The binder covers a surface of helices and loops on transcription initiation factor IIB from Pezizomycotina, where small glycines and serines lie among charged and nonpolar side chains. The binder itself is an 88-residue miniprotein with three helices.

Target (possibly one domain of the protein): MPKPSKKATAEATGALAAPDGYQTTTSTNAKDLCTRYCSQLGLKSQQFVKISQGLAEKVSTVGDLAGRSPLSVAAACIYMASALLGKPKSAKEISQVAGVSDGTIRTAYKYLYADREKLIEPEWIADGKGKMDNLPVS

Starting binder: NKKKEIEAEIERLFMRLEGTFRAMFLLVQDRLAAARNAGDKDALKEAEAIQKRMYDLESEAMDGYEKGDRDKLRKKLNKFIKFYEENR

Predicted complex (target, then binder):
């Protein structure tokens, strides 16, 4: 009989054949992904989640990341938020959680960085919580 | 014009690169999980080697995208797709 692992990988084949297998098309938005990824990255303070979600929301109203998936948006927002709050997570660390490449994250982040003044709320950096100078230059 | 056509093709190739990476990532995660659950050290080593090659191939294609180099992106993406098909 063929190996059971070949039949078990039918889920990966099914994901290729069925777009909803990505979870990006079945998720409500990048905000839900931010919650999950922050938890998986050990970003325990609710400020990481709130700022990541705020960025994801504002990106959708200010402009899209050139049609990037909600996965890529969430990952890039977490990349920015974690750095802003002084606990930077590398693109590679986030990639392993979100299942998007580190190159995709950095490319999406270039868009966020270019618009950082529009995207980052003053209250996120008030009282020394977040610092604009912590943002990786892109 | 021709410049806009090239830029549009680069974006289409990038979207396919993202999709190919996601599919390969899920395949690798399934294999890692199966190898760990079975305690199969050889299967684990094989899955980890495939994982490393996945990241390397994606990085090569991404370099083409970042440079706006359509020919490099297409060539490296096709190489990555072939690798995925050989392992699915």

All structures and effects on binding described here come from computation, not measurement. Each round alters the best design so far and is compared with it. Swapped residues are always the binder's, and the residues they touch are the target's.

## Round 1

Glu66, on the second helix, grazes the target's Gly103, Arg106 and Thr107. What does Glu66 to Tyr do?

Result: It is predicted to weaken binding. The binder shifts, and tyrosine grazes the same residues. Losing a negative charge near Arg106 may be the cost.

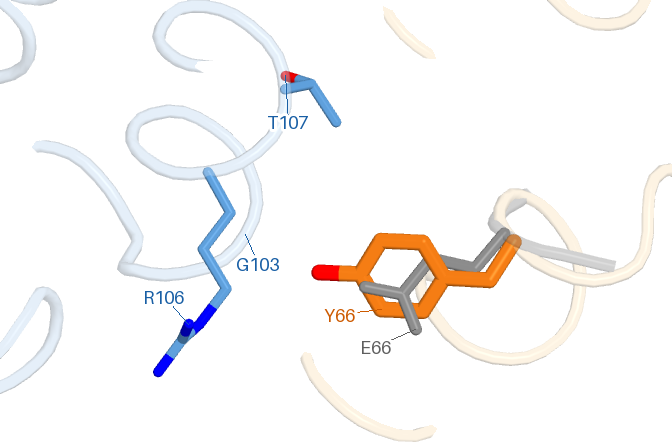
Glu66 to Tyr beside Gly103, Arg106 and Thr107, with the old side chain gray, the new one orange and target residues blue. Each close-up shows one of several predicted models, with close polar atoms joined by dashes; only those that persist from model to model count as bonds in the text.

## Round 2

Leu26, on the first helix, has no lasting contact with the target. How does Leu26 to Phe fare?

Result: The swap is predicted to destabilize the complex. Phenylalanine finds no partner, and the binder's Arg22 loses its hydrogen bond to the target's Ala98 backbone, perhaps because the binder shifts.

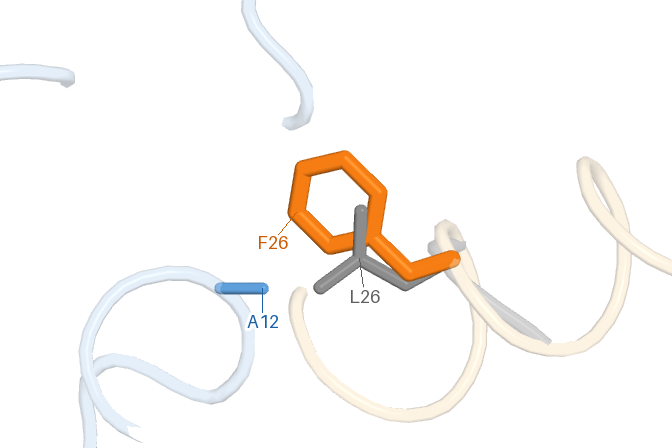
Leu26 to Phe near the target's Ala12.

## Round 3

On the first helix, Phe21 rests against the target's Gly99, Val100 and Ser101, while Arg31 is free of the target. What follows from Phe21 to His with Arg31 to Tyr?

Result: A weaker binder is expected. Histidine keeps Val100 and Ser101 and hydrogen-bonds to the Gly99 backbone, while tyrosine brushes Lys3 and Pro4. The loop may prefer a nonpolar ring, though either swap could be responsible.

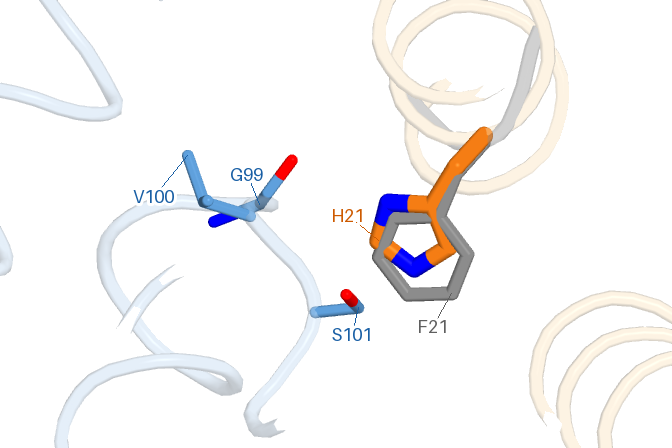
Phe21 to His against the target's Gly99, Val100 and Ser101.

## Round 4

Phe14, on the first helix, lies against the target's Arg68 and Thr104. What about Phe14 to Met?

Result: This is predicted to strengthen binding, and it is kept. Methionine holds the same partners, and the binder's Met15 now meets the target's Gly67. A flexible side chain may let this helix settle more closely.

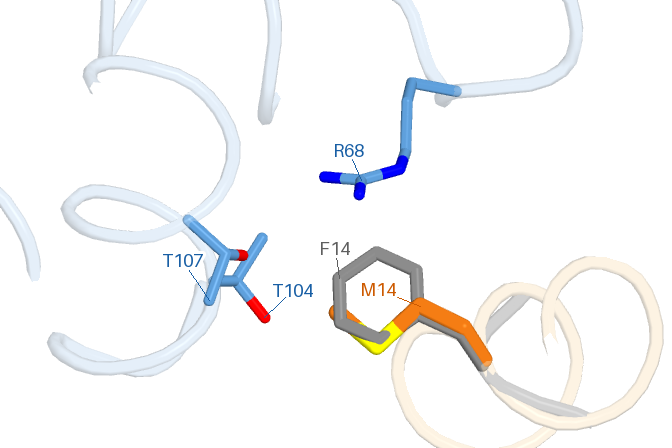
Phe14 to Met beside the target's Arg68, Thr104 and Thr107.

## Round 5

Met15 touches the target's Gly67, and Arg22 lies on Leu71 while hydrogen-bonding to the Ala98 backbone. Glu58 hydrogen-bonds to Ser101, near the like-charged Asp102. What happens with Met15 to Phe, Arg22 to Asn and Glu58 to His?

Result: Together they are predicted to weaken binding greatly. Phenylalanine only skims Pro19 and Gly67, and histidine bonds to Ser101 and Thr104. Asparagine bonds to the Gly99 backbone but gives up Leu71 and Ala98, so arginine's reach is one plausible loss.

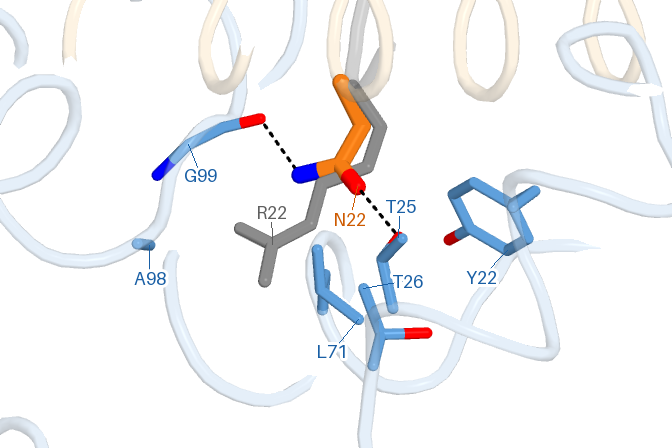
Arg22 to Asn near the target's Leu71, Ala98 and Gly99.

## Round 6

Neither Asp30 on the first helix nor Gln51 on the second holds the target. What do Asp30 to Ala and Gln51 to Lys bring?

Result: The pair is predicted to stabilize the complex, and both carry forward. Lysine hydrogen-bonds to the target's Gln96, and the binder's Tyr55 gains a bond to Ser95. Alanine touches nothing. The new bonds may explain the gain, but neither swap is tested alone.

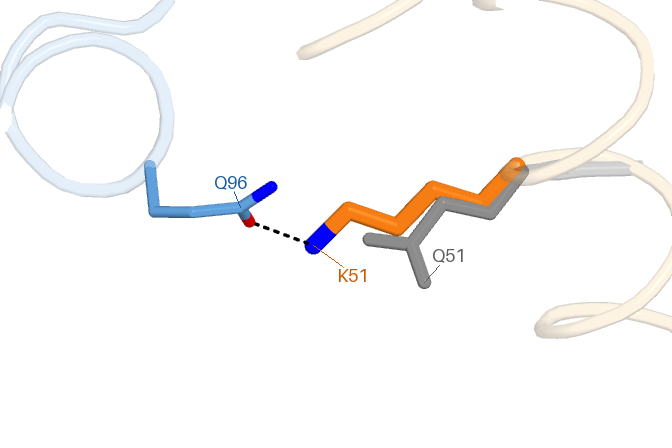
Gln51 to Lys beside the target's Gln96.

## Round 7

Lys41 on the second helix and Asn87 on the third have no regular partners. Do Lys41 to Glu and Asn87 to Gln matter?

Result: Predicted binding is about the same, so neither is kept. The replacements also stay off the target.

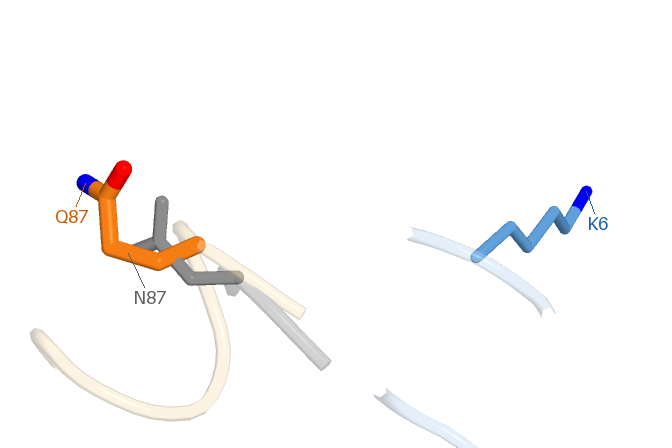
Asn87 to Gln near the target's Lys6.

## Round 8

Arg36, Ser59 and Lys82, one on each helix, are clear of the target. What comes of Arg36 to Glu, Ser59 to Lys and Lys82 to Arg?

Result: Little change in binding is expected, and the swaps are dropped. None makes contact. The binder's Met15 leaves the target's Gly67 and its Glu18 lets go of the Ser69 backbone, suggesting that these contacts are dispensable.

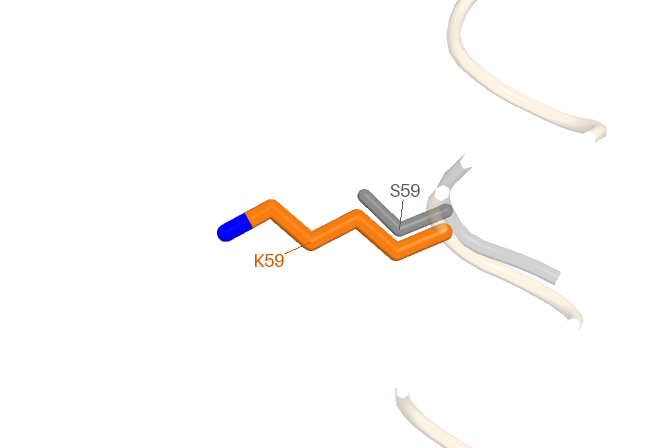
Ser59 to Lys, with no target residue close by.

## Round 9

Lys72, on the third helix, misses the target, and the terminal Arg88 just reaches Ala10. How do Lys72 to Leu and Arg88 to Gln fare?

Result: The complex is predicted to be about as stable, and neither stays. Both new residues lack partners, so the touch on Ala10 seems to matter little.

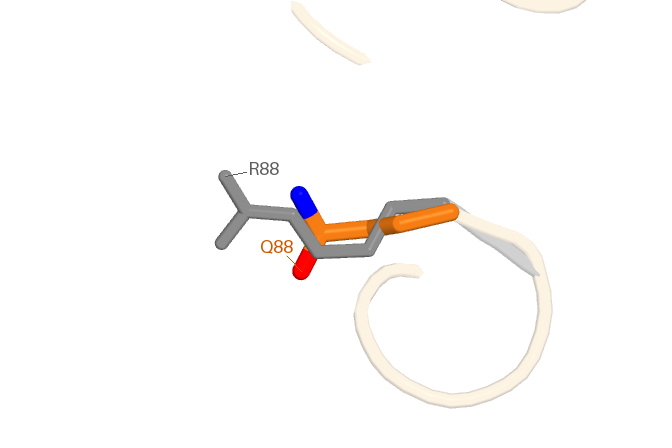
Arg88 to Gln, with no target residue close by.

## Round 10

Lys4 on the first helix and Lys52 on the second make no sustained contact. What about Lys4 to Ala with Lys52 to Glu?

Result: Predicted binding hardly moves, and the pair is set aside. Neither reaches the target. The binder's Lys51 loses its bond to the target's Gln96, so that bond alone probably does not explain round 6.

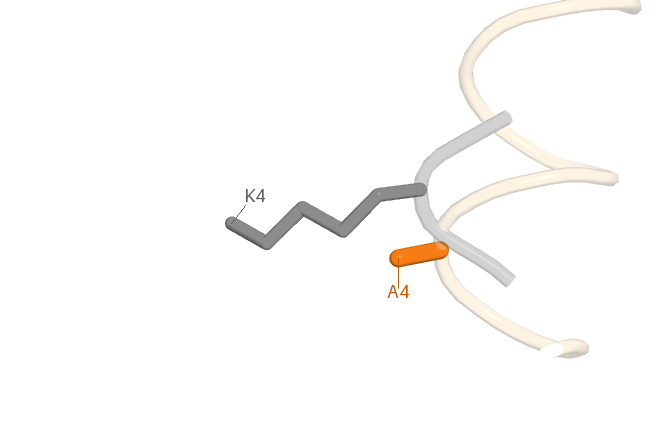
Lys4 to Ala, with no target residue close by.

## Round 11

Ala30 and the loop residue Asp40 are off the target, while Tyr65 hydrogen-bonds to Arg68 and leans on Thr107. What do Ala30 to Thr, Asp40 to Ile and Tyr65 to Val do?

Result: The variant is expected to be a weaker binder. No replacement engages the target. The binder's Met14 also leaves Thr104, and its Glu18 leaves the Ser69 backbone. The cost cannot be assigned to one swap.

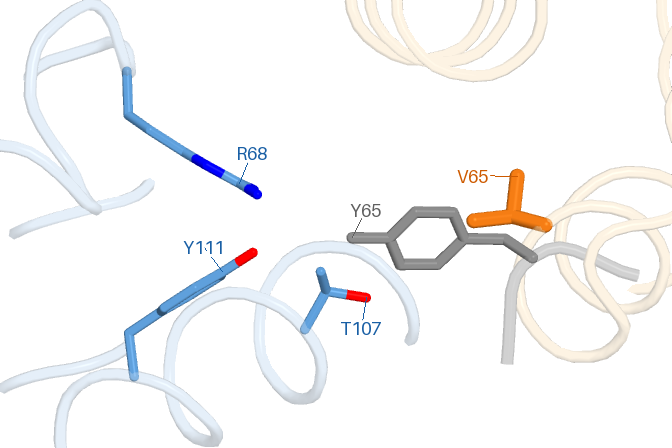
Tyr65 to Val near the target's Arg68, Thr107 and Tyr111.

## Round 12

Glu11 forms a salt bridge with the target's Arg68, Glu66 now forms one with Arg106 and touches Thr107, and Arg88 grazes Ala10. What follows from Glu11 to Phe, Glu66 to Tyr and Arg88 to Asp?

Result: They are predicted to destabilize the complex severely, and the binder cannot be placed reliably. Removing the acids that face these arginines may contribute, and Tyr66 was already unfavorable in round 1.

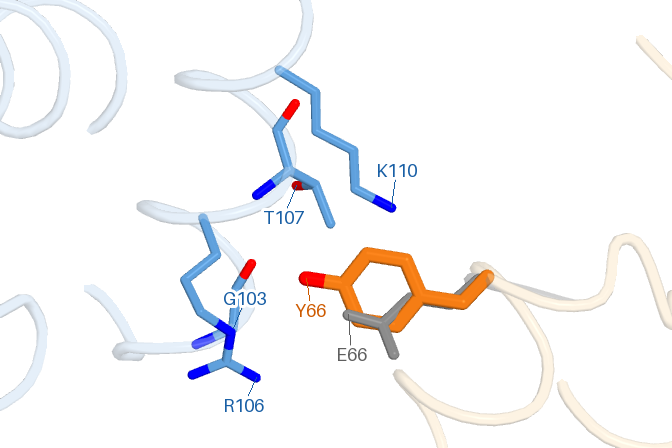
Glu66 to Tyr, overlaid on the earlier pose near the target's Arg106, Thr107 and Lys110.

## Round 13

Phe25 covers the target's Gly99, and neighboring Leu26 has no firm partner. What is the effect of Phe25 to Leu with Leu26 to Ile?

Result: A much weaker binder is expected. Leucine still meets Gly99 and isoleucine reaches Leu16. However, the binder's Phe21 leaves Gly99, and its Lys51 and Tyr55 lose their bonds to Gln96 and Ser95. Reshaping these side chains seems to unseat both helices.

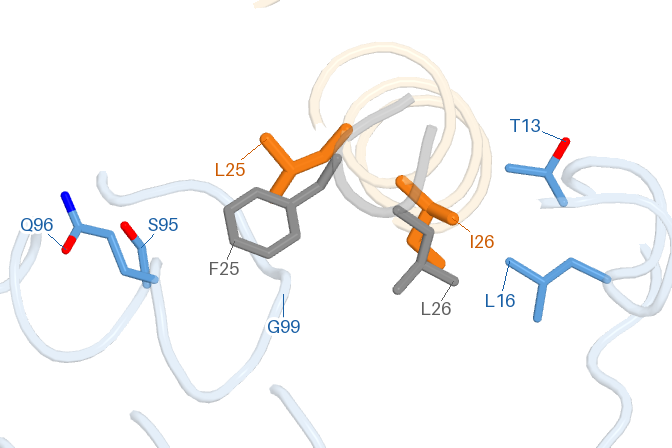
Phe25 to Leu and Leu26 to Ile near the target's Thr13, Leu16, Gln96 and Gly99.

## Round 14

On the second helix, Lys41 is unengaged, Glu58 bonds to the target's Ser101 near Asp102, and Tyr65 contacts Arg68 and Thr107. What happens with Lys41 to Glu, Glu58 to Asp and Tyr65 to Val?

Result: The set is predicted to strengthen binding, and all three are kept. Aspartate retains Ser101, still near Asp102, while Glu41 and Val65 touch nothing. The binder's Tyr55 now also presses on Ser95, though its Met14, Met15 and Glu18 lose contacts. The shorter acid may let the helix sit closer, but it is not tested alone. Tyr65 appears dispensable here, despite round 11.

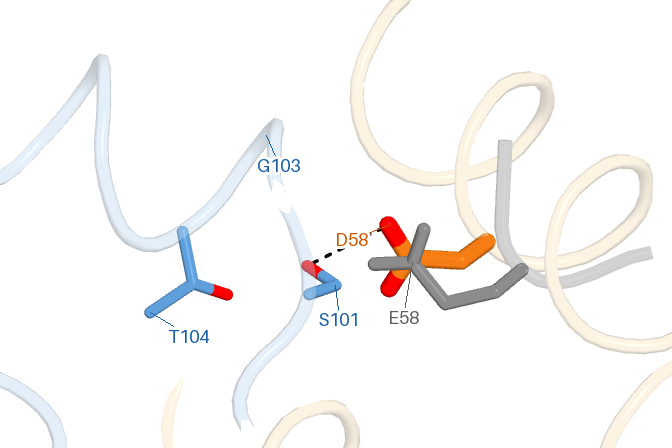
Glu58 to Asp beside the target's Ser101, Gly103 and Thr104.

## Round 15

Asn87 now brushes the target's Lys6. What does Asn87 to Glu change?

Result: Binding is predicted to stay about level, and the swap is not kept. Glutamate forms no lasting contact, despite its charge being opposite to lysine's.

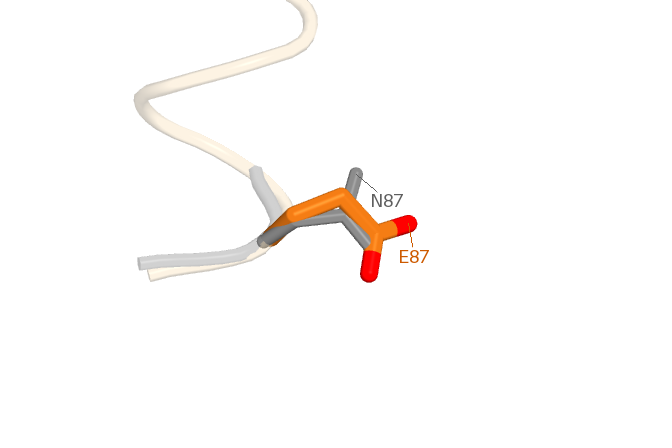
Asn87 to Glu, with no target residue close by.

## Round 16

Met14 now only skims the target's Arg68 and Thr107, and Arg31 remains free. How do Met14 to Phe and Arg31 to Leu fare?

Result: A similar binder is expected, so neither is adopted. Phenylalanine lies against Arg68, Thr104 and Thr107, leucine meets Lys6, and the binder's Asn87 bonds to Lys6. These added contacts bring no predicted gain, and methionine's earlier advantage may depend on its surroundings.

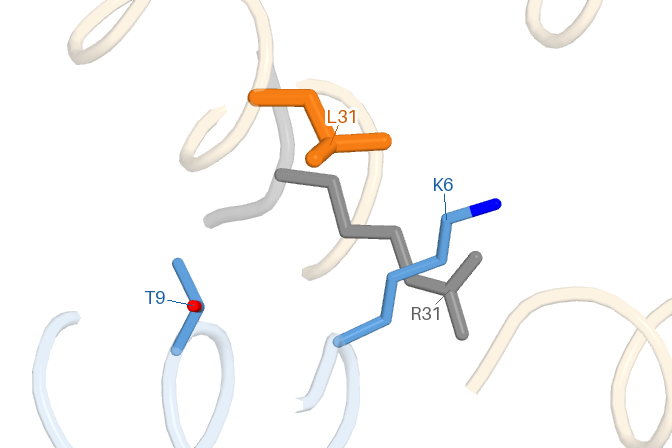
Arg31 to Leu near the target's Lys6 and Thr9.

## Round 17

Arg16 forms a salt bridge with the target's Asp20 and bonds to the Pro19 backbone. Arg31 has no partner, and Tyr55 rests on Lys92 and Ser95, hydrogen-bonding to the serine. What about Arg16 to Tyr, Arg31 to Lys and Tyr55 to Leu?

Result: The combination is predicted to weaken binding. Tyr16 touches Leu16 instead, Lys31 and Leu55 make no contact, and the binder's Asp58 sits less closely on Ser101. Losing the polar contacts at position 16, 55 or both is the likely cause.

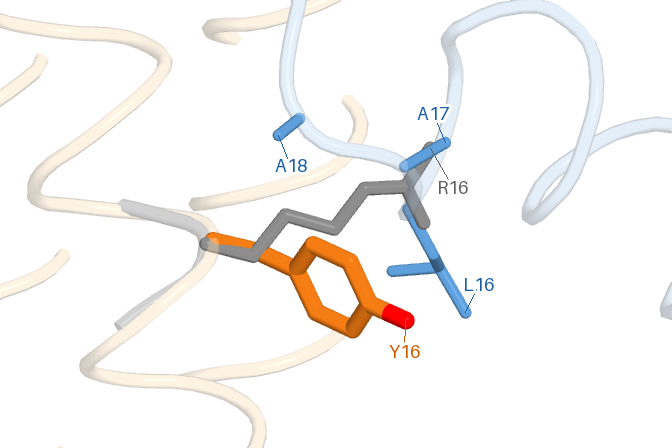
Arg16 to Tyr near the target's Leu16, Ala17 and Ala18.

## Round 18

Glu18 hydrogen-bonds to the target's Ser69 and Ser72, and Phe21 covers Gly99, Val100 and Ser101. What comes of Glu18 to Tyr with Phe21 to Asp?

Result: The complex is predicted to be far less stable, with no dependable binding position. Tyrosine may crowd the serines, and aspartate would put a charge where a nonpolar ring sat. Either could be to blame.

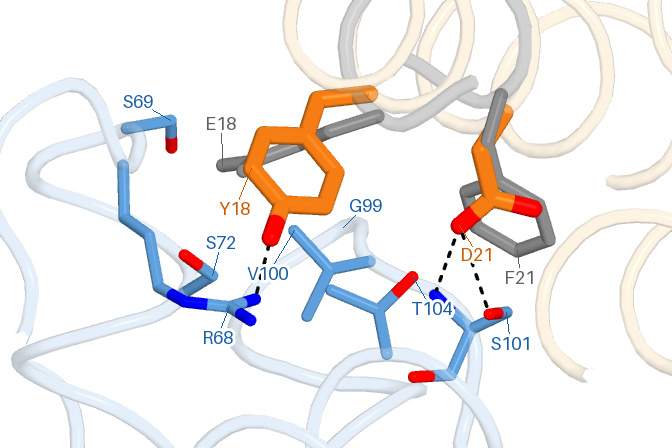
Glu18 to Tyr and Phe21 to Asp near the target's Ser69, Ser72, Gly99, Val100 and Ser101.

## Round 19

Glu11 still pairs with the target's Arg68. What does the charge reversal Glu11 to Lys do?

Result: Predicted binding is essentially unchanged, and the swap is not kept. Lysine gives up the salt bridge and just touches Asp64. That bridge therefore seems optional, and its loss alone is unlikely to explain round 12.

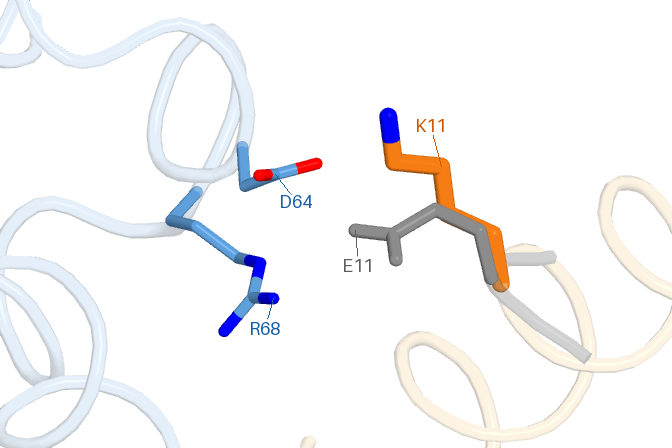
Glu11 to Lys near the target's Asp64 and Arg68.

## What the predictions favor

The best design overall comes from round 14 and is expected to be a much stronger binder than the start. It carries Phe14 to Met, Asp30 to Ala, Lys41 to Glu, Gln51 to Lys, Glu58 to Asp and Tyr65 to Val.

Final binder: NKKKEIEAEIERLMMRLEGTFRAMFLLVQARLAAARNAGDEDALKEAEAIKKRMYDLDSEAMDGVEKGDRDKLRKKLNKFIKFYEENR

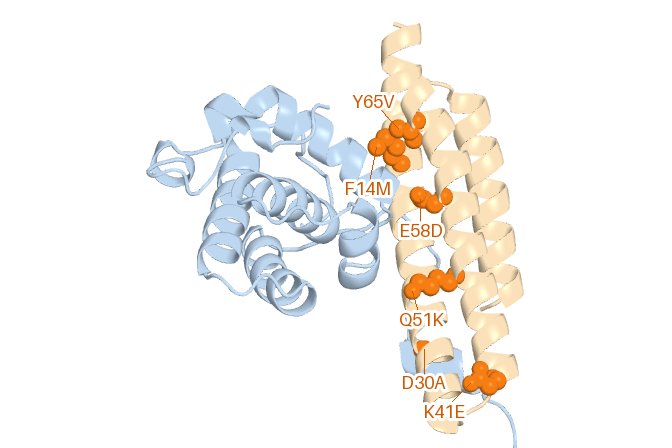
The final complex, with the target pale blue, the binder pale orange and side chains that differ from the start as orange spheres.

The predictions favor a first helix with nonpolar rings, Phe21 and Phe25, over the target's stretch from Gln96 to Ser101. Glycine has no side chain, so flat rings can approach Gly99 closely. Around them, the binder's Arg22 reaches Leu71 and the Ala98 backbone, its Glu18 bonds to Ser69 and Ser72, and its Arg16 pairs with Asp20. On the second helix, they favor Tyr55 against the target's Lys92 and Ser95, and a short hydrogen-bond acceptor, Asp58, at Ser101. Most of these preferences are inferred from combined swaps.

Binder positions 11, 14 and 87 look more tolerant, and most charge changes away from the interface make little predicted difference. The predictions argue against aromatic rings at 26 or 66, polar or charged residues at 21, and shorter side chains at 22, 25 or 55.